The starting design was a 68-residue minibinder that laid a four-stranded sheet against an FeS cluster biogenesis domain-containing protein from Floccifex. All structures and binding outcomes described here were computed, and none was measured.

The target sequence, which may be one domain of the protein, was: MQITDNAKAILEKMLKEENKNCLTFFTQGSGCHTRLCMDFIVVSDGNQINGLYVDMSEETSRMLEGIILDAKDGNLVIQSTNSNCSGCSNCSSCDGGCA

The starting binder was: QPPSIRIFPIPKKGGGYYPVVVVRVNGNELEALARVRGEPAVFTLSAKLSDKEIRAELERLLEARAAQ

Predicted structure:
Amino acid sequence: MQITDNAKAILEKMLKEENKNCLTFFTQGSGCHTRLCMDFIVVSDGNQINGLYVDMSEETSRMLEGIILDAKDGNLVIQSTNSNCSGCSNCSSCDGGCA
Amino acid sequence: QPPSIRIFPIPKKGGGYYPVVVVRVNGNELEALARVRGEPAVFTLSAKLSDKEIRAELERLLEARAAQ
Repeated sequence: MQITDNAKAILEKMLKEENKNCLTFFTQGSGCHTRLCMDFIVVSDGNQINGLYVDMSEETSRMLEGIILDAKDGNLVIQSTNSNCSGCSNCSSCDGGCA
Repeated sequence: QPPSIRIFPIPKKGGGYYPVVVVRVNGNELEALARVRGEPAVFTLSAKLSDKEIRAELERLLEARAAQ
């Protein structure tokens, strides 16, 4: 998981207004109904992404692998890194054309 | 193409924000997930809503849930 500087700026503002210092990601439900949830918490130590504390299980970390948390016009958006590939234009796009 | 997962910063009454994760579950429905007073809350919204309408609806729903 990556966090852009644009997203970091928005997240820091929210963390400050919540009087928190860490993003937490976790899942709710099970199987095909598993849902991603986000919240703010306080930690004294932990893993960091782009200088922000981020809390998640190994399972949630695998779910968010290859994801970029970005910002546009003051909103947070989640993007995938799967579109960057000189080789990937040969993979899923070879089924009927590159898309 | 719009991302399948978005996070809406929804203001709380009295200051602060809920970070609400919104996922399109099909062509007609969105699901929104947030933690309210320490407990997960799930809301279903129409996928036909604009971002502005989504924010307004979530603000109303989250405030009502927080008052319970």

The binder's first strand paired with a target strand, I5 and I7 making backbone hydrogen bonds to target I78 and L76. Its second strand ran along target residues 36 to 40, and its third and fourth reached target F26 and Q28. To one side, binder P9, K12 and Y17 met the target helix bearing M14, E17 and E18. Each step altered the best binder so far, called the template, and was compared with it.

The first replacement, A34I, changed an alanine in the third strand that only grazed target C37. The variant was predicted to bind worse. The isoleucine found no steady partner, and although binder R6 gained contact with target V77, binder P19 and R35 stopped packing against target D39. The added bulk may have shifted the sheet without offering the target any useful surface.

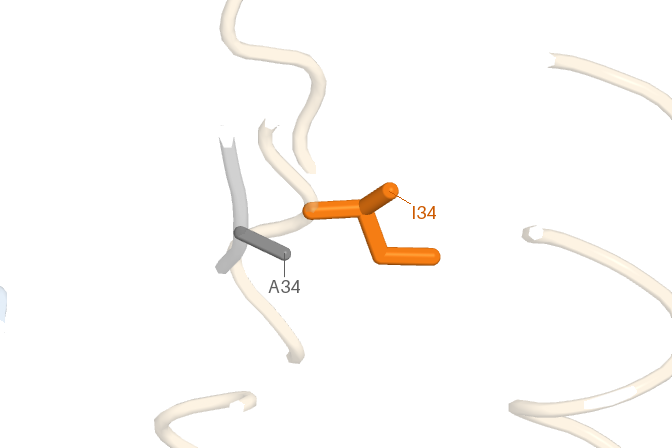
A34I, with the old binder laid onto the new pose and no target residue near enough to draw; close-ups show the old side chain in gray, the new in orange and target residues in blue. These views use one predicted model apiece and draw its polar contacts as dashes; some don't hold up in repeat predictions, and the text doesn't count them.

I7M replaced a first-strand isoleucine that lay against target M38 and L76 while pairing with the L76 backbone. Predicted binding was far weaker. Methionine kept the same partners and the backbone pairing, so the contacts did not explain the loss. Possibly the compact, β-branched isoleucine filled this hydrophobic site and supported the strand better than a flexible chain could.

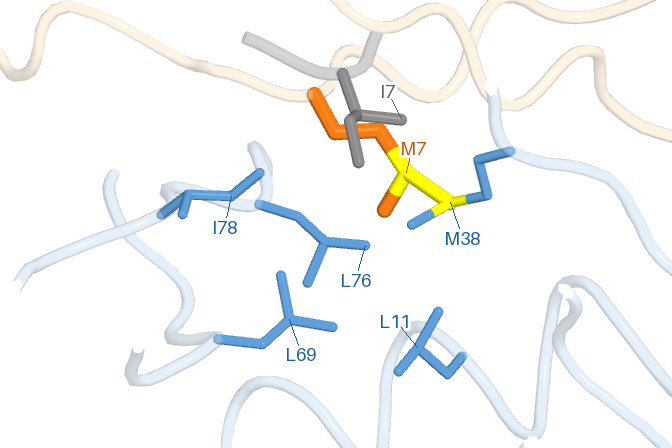
I7M among target L11, M38, L69, L76 and I78.

In the second strand, P19 rested on target M38, D39 and F40, and the next step tried P19D. This scored far below the template, and the binder could no longer be placed reliably. A carboxylate was probably ill suited to a largely nonpolar patch, where it would have to shed water and sit close to the target's own acidic D39.

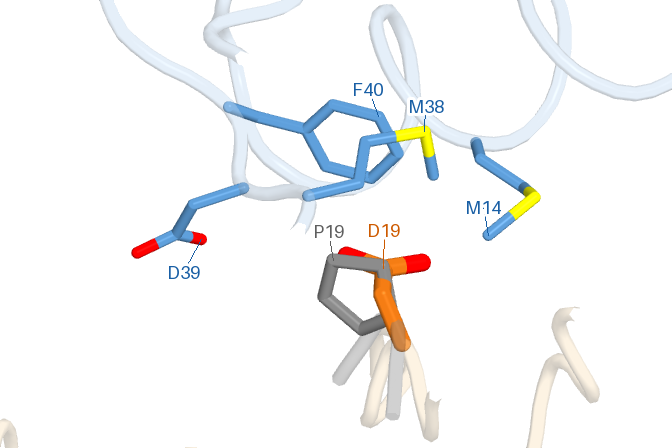
P19D with target M14, M38, D39 and F40.

I7Y put an aromatic ring in place of the isoleucine that touched target M38 and L76. The design was predicted to bind much worse. Its position on the target was too uncertain for contacts to be assigned, but tyrosine was plausibly too large for the space beside the paired strands.

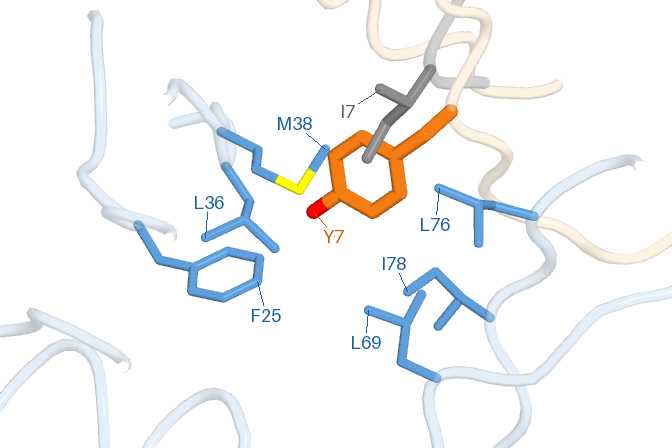
I7Y with target F25, L36, M38, L69, L76 and I78.

The following step combined I7L, at the same site against target M38 and L76, with L33E, which removed a third-strand leucine lying across target Q28, R35 and C37. Predicted binding was again far weaker, and no dependable arrangement of the complex emerged. Either the altered branching at position 7 or the exchange of a nonpolar surface for a charge at position 33 could have been responsible.

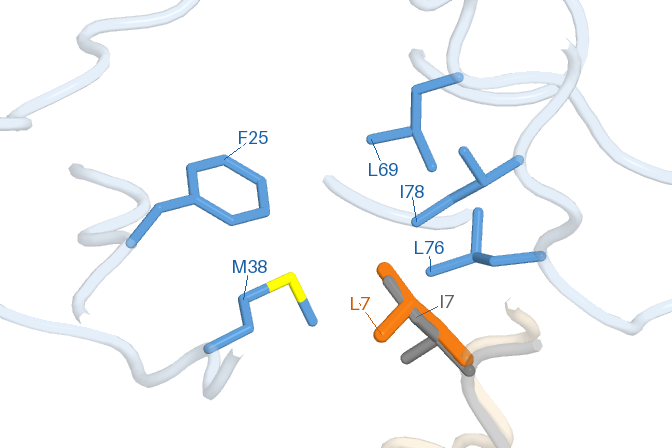
I7L, one replacement of the pair, with target F25, M38, L69, L76 and I78.

With I7K, the side chain facing target M38 and L76 became a lysine. The variant fell far below the template in score and had no well-defined placement. Lysine lacks isoleucine's branched shape, and it would presumably have carried a charge into hydrophobic surroundings.

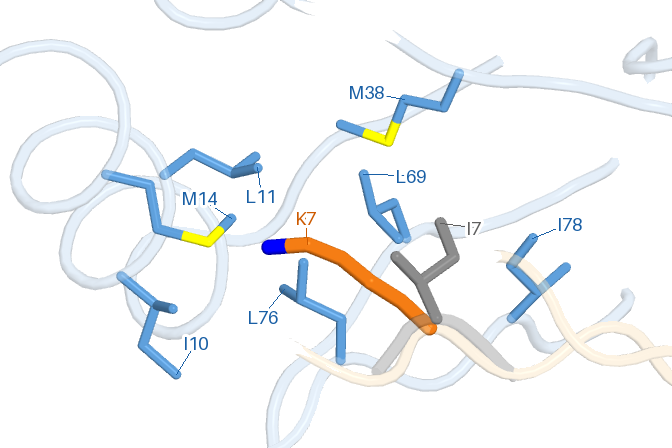
I7K, laid onto the earlier design's pose, with target I10, L11, M14, M38, L69, L76 and I78.

P3G removed a proline in the N-terminal loop that leaned on target V77. Predicted binding was essentially unchanged, and the template was retained. The glycine made no lasting contact, suggesting that this peripheral packing had contributed little.

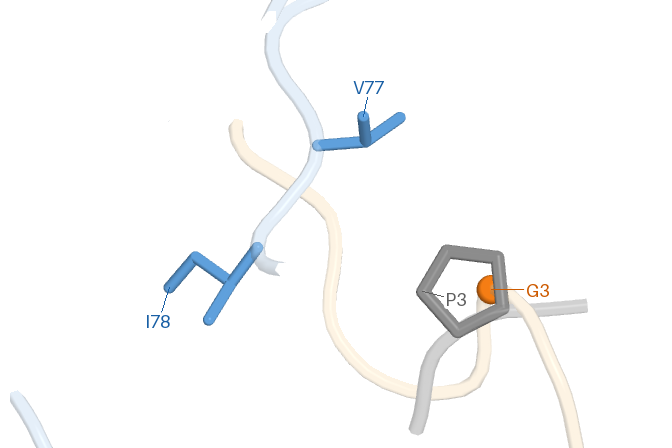
P3G near target V77 and I78.

The binder's R35, in the third strand, lay against target F26 and D39 and formed a salt bridge with the latter. Its replacement, R35K, scored about level with the template and was not kept. Lysine still touched both residues but lacked the salt bridge, which therefore seemed dispensable.

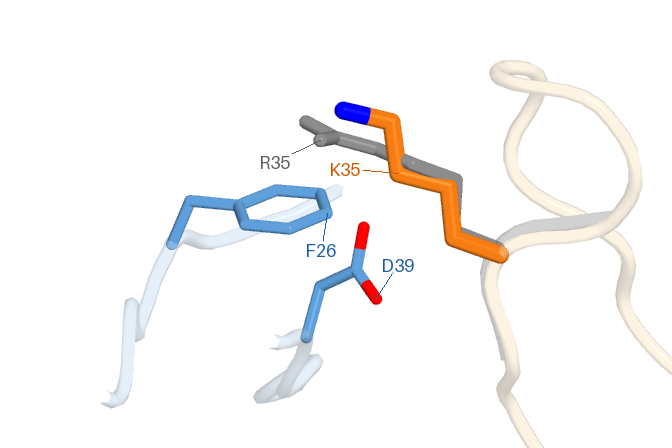
R35K beside target F26 and D39.

P40I changed a fourth-strand proline whose only partner was target Q28. This design was predicted to bind better and became the template. The isoleucine kept Q28 and also reached target F26 and C37. A larger nonpolar side chain probably covered surface that proline had left open, and isoleucine is also more at home in a strand.

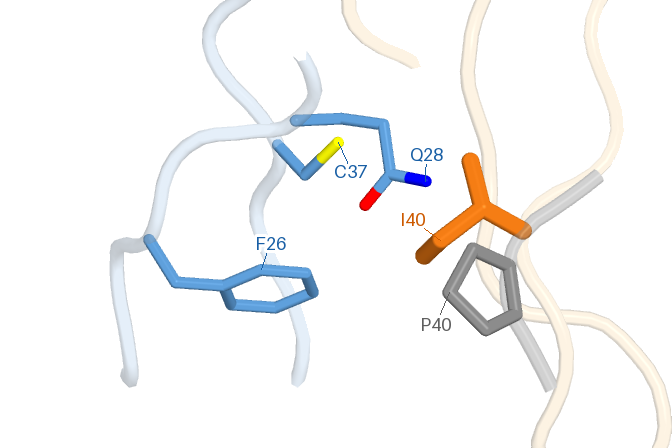
P40I with target F26, Q28 and C37.

Next came I5E, at the first-strand isoleucine that both packed against target I78 and paired with its backbone. The variant scored above the template, and the replacement was carried forward. Glutamate preserved both interactions, leaving no obvious explanation in its contacts. Its methylene groups may have supplied enough packing while the carboxylate stayed near solvent at the edge of the site.

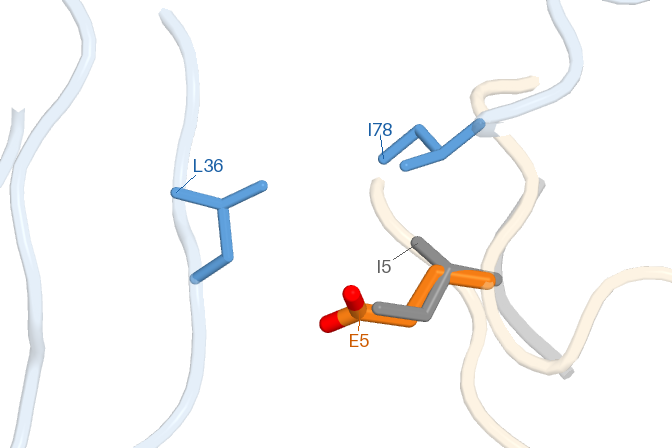
I5E beside target L36 and I78.

P19L altered the proline that, in this template, sat on target M38 and F40. Predicted binding was weaker. Leucine touched both and added target D39, and binder Y17 gained a hydrogen bond to target E17. However, the salt bridge from binder K12 to target E18 disappeared, as did the packing of binder F8 on target N75 and of Y17 on target K13. Since aspartate had also fared poorly here, proline's small, rigid ring may have been what seated this part of the sheet.

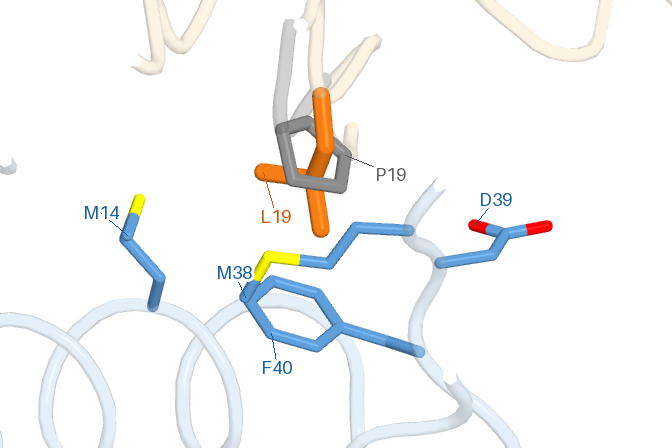
P19L with target M14, M38, D39 and F40.

E5D and I7L were then introduced together. The glutamate had contacted target I78 and the isoleucine target M38, L76 and I78, and both had taken part in the strand pairing. The double variant was predicted to bind worse. Backbone pairing survived and aspartate still touched I78, but leucine did not. Binder F8 and Y17 also lost their packing on target N75 and K13. A poorer fit at position 7 would agree with the earlier steps, although the shorter acid at position 5 could have shared the blame.

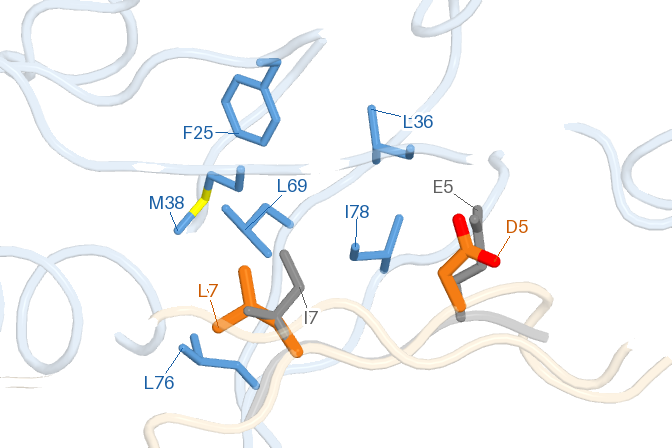
E5D and I7L with target F25, L36, M38, L69, L76 and I78.

Another step paired V21T with V42R. The second-strand V21 had packed against target L36 and C37, whereas the fourth-strand V42 had no consistent partner. Predicted binding was stronger, and both replacements entered the template. Threonine hydrogen-bonded to the backbone of target L36, while arginine merely brushed target Q28. Binder E5 now also packed on L36 and bonded to its backbone, binder V23 met target R35, and binder L33 lost target C37. Threonine resembles valine in shape but offers a hydroxyl, so satisfying the target backbone was a plausible source of the gain, though neither replacement was tested alone.

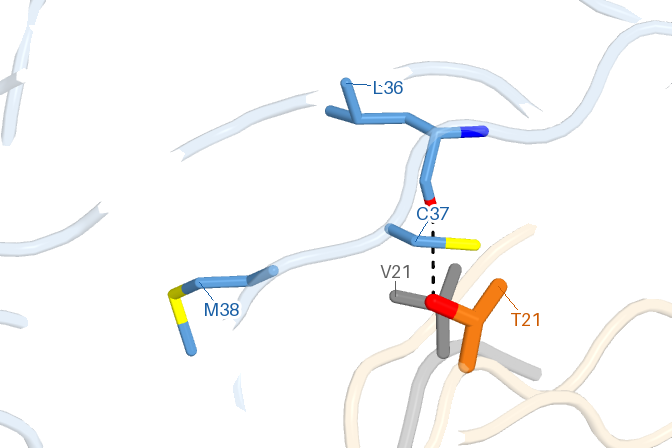
V21T, one replacement of the pair, with target L36, C37 and M38.

R35N shortened the binder arginine that packed on target F26 and formed a salt bridge with target D39. The score stayed about the same, and the template stood. Asparagine gave up F26 but hydrogen-bonded to D39. Elsewhere, binder L33 regained target C37, and D51 in the binder's helix lost a hydrogen bond to target N75. As with lysine, a polar contact with D39 appeared to serve without a salt bridge.

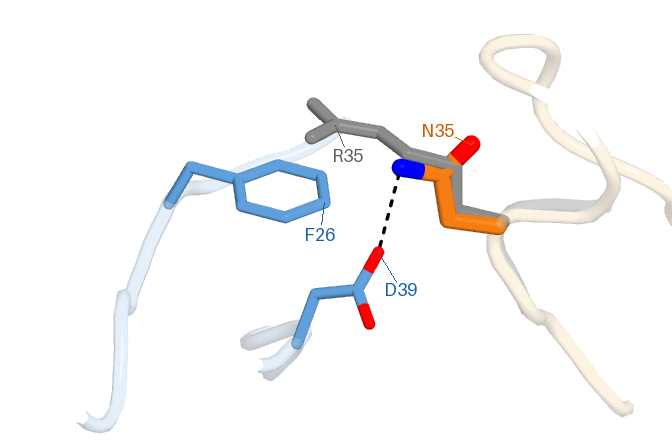
R35N beside target F26 and D39.

V23A and R55K were tried jointly. The second-strand valine had touched target R35, and the helical arginine had hydrogen-bonded to target N75 and the backbone of target D73. There was little difference in predicted binding, and neither replacement was adopted. Alanine still touched R35, and lysine kept only the bond to N75. Binder E5 gained a salt bridge and binder T21 hydrogen bonds with target R35, while contacts were lost between binder E5, L33 and D51 and target L36, Q28 and N75, respectively. These gains and losses may have offset each other.

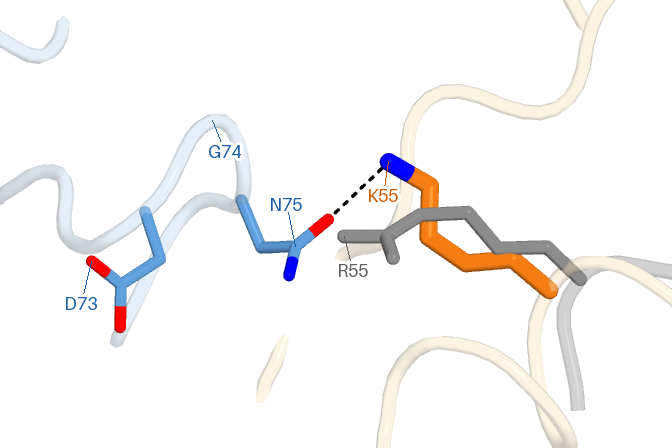
R55K, one replacement of the pair, with target D73, G74 and N75.

G16D added a side chain to a second-strand glycine that lay just within reach of target E17 and E18. The variant was predicted to bind far worse. The aspartate pressed against E18, bringing two negative charges together, while binder I7 lost its packing on target I78 and binder D51 its bond to target N75. Repulsion was a likely cause, perhaps compounded by the loss of glycine's backbone freedom.

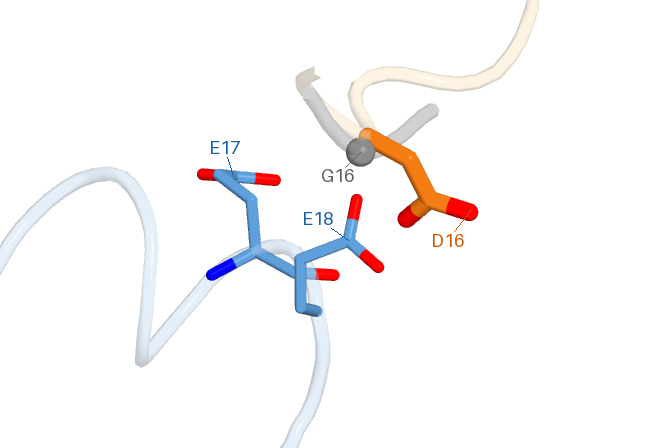
G16D next to target E17 and E18.

The best design overall was thus the template carrying I5E, V21T, P40I and V42R. It was predicted to bind far better than the starting design, with a confidently modelled interface.

Its sequence was: QPPSERIFPIPKKGGGYYPVTVVRVNGNELEALARVRGEIARFTLSAKLSDKEIRAELERLLEARAAQ

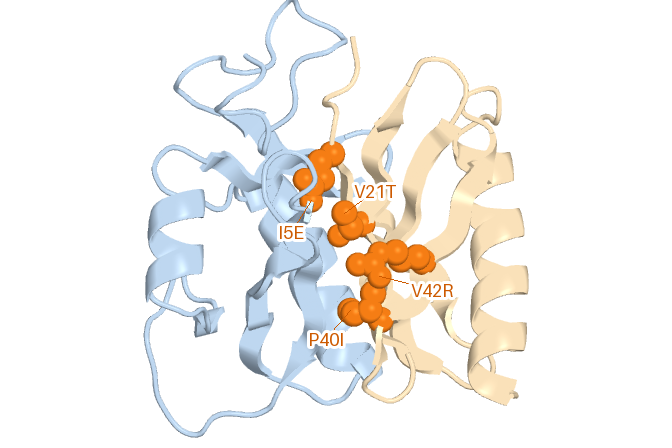
The final complex, with the target in pale blue, the binder in pale orange and the side chains that differ from the start as orange spheres.

Taken together, the predictions favored a binder that paired its first strand with target L76 and I78 and set an isoleucine at position 7 against target M38, L76 and I78. They preferred proline at position 19 over target M38 and F40, and isoleucine to proline at position 40 beside target F26 and Q28. Near the backbone of target L36 they favored polar side chains, namely glutamate at position 5 and threonine at 21, the latter tested only alongside arginine at 42. Position 35, facing target D39, accepted arginine, lysine or asparagine, and position 3 needed no side chain. The changes to avoid were longer, bulkier or charged residues at position 7, aspartate or leucine at 19, isoleucine in place of the small alanine at 34, and an acid at 16 next to target E18.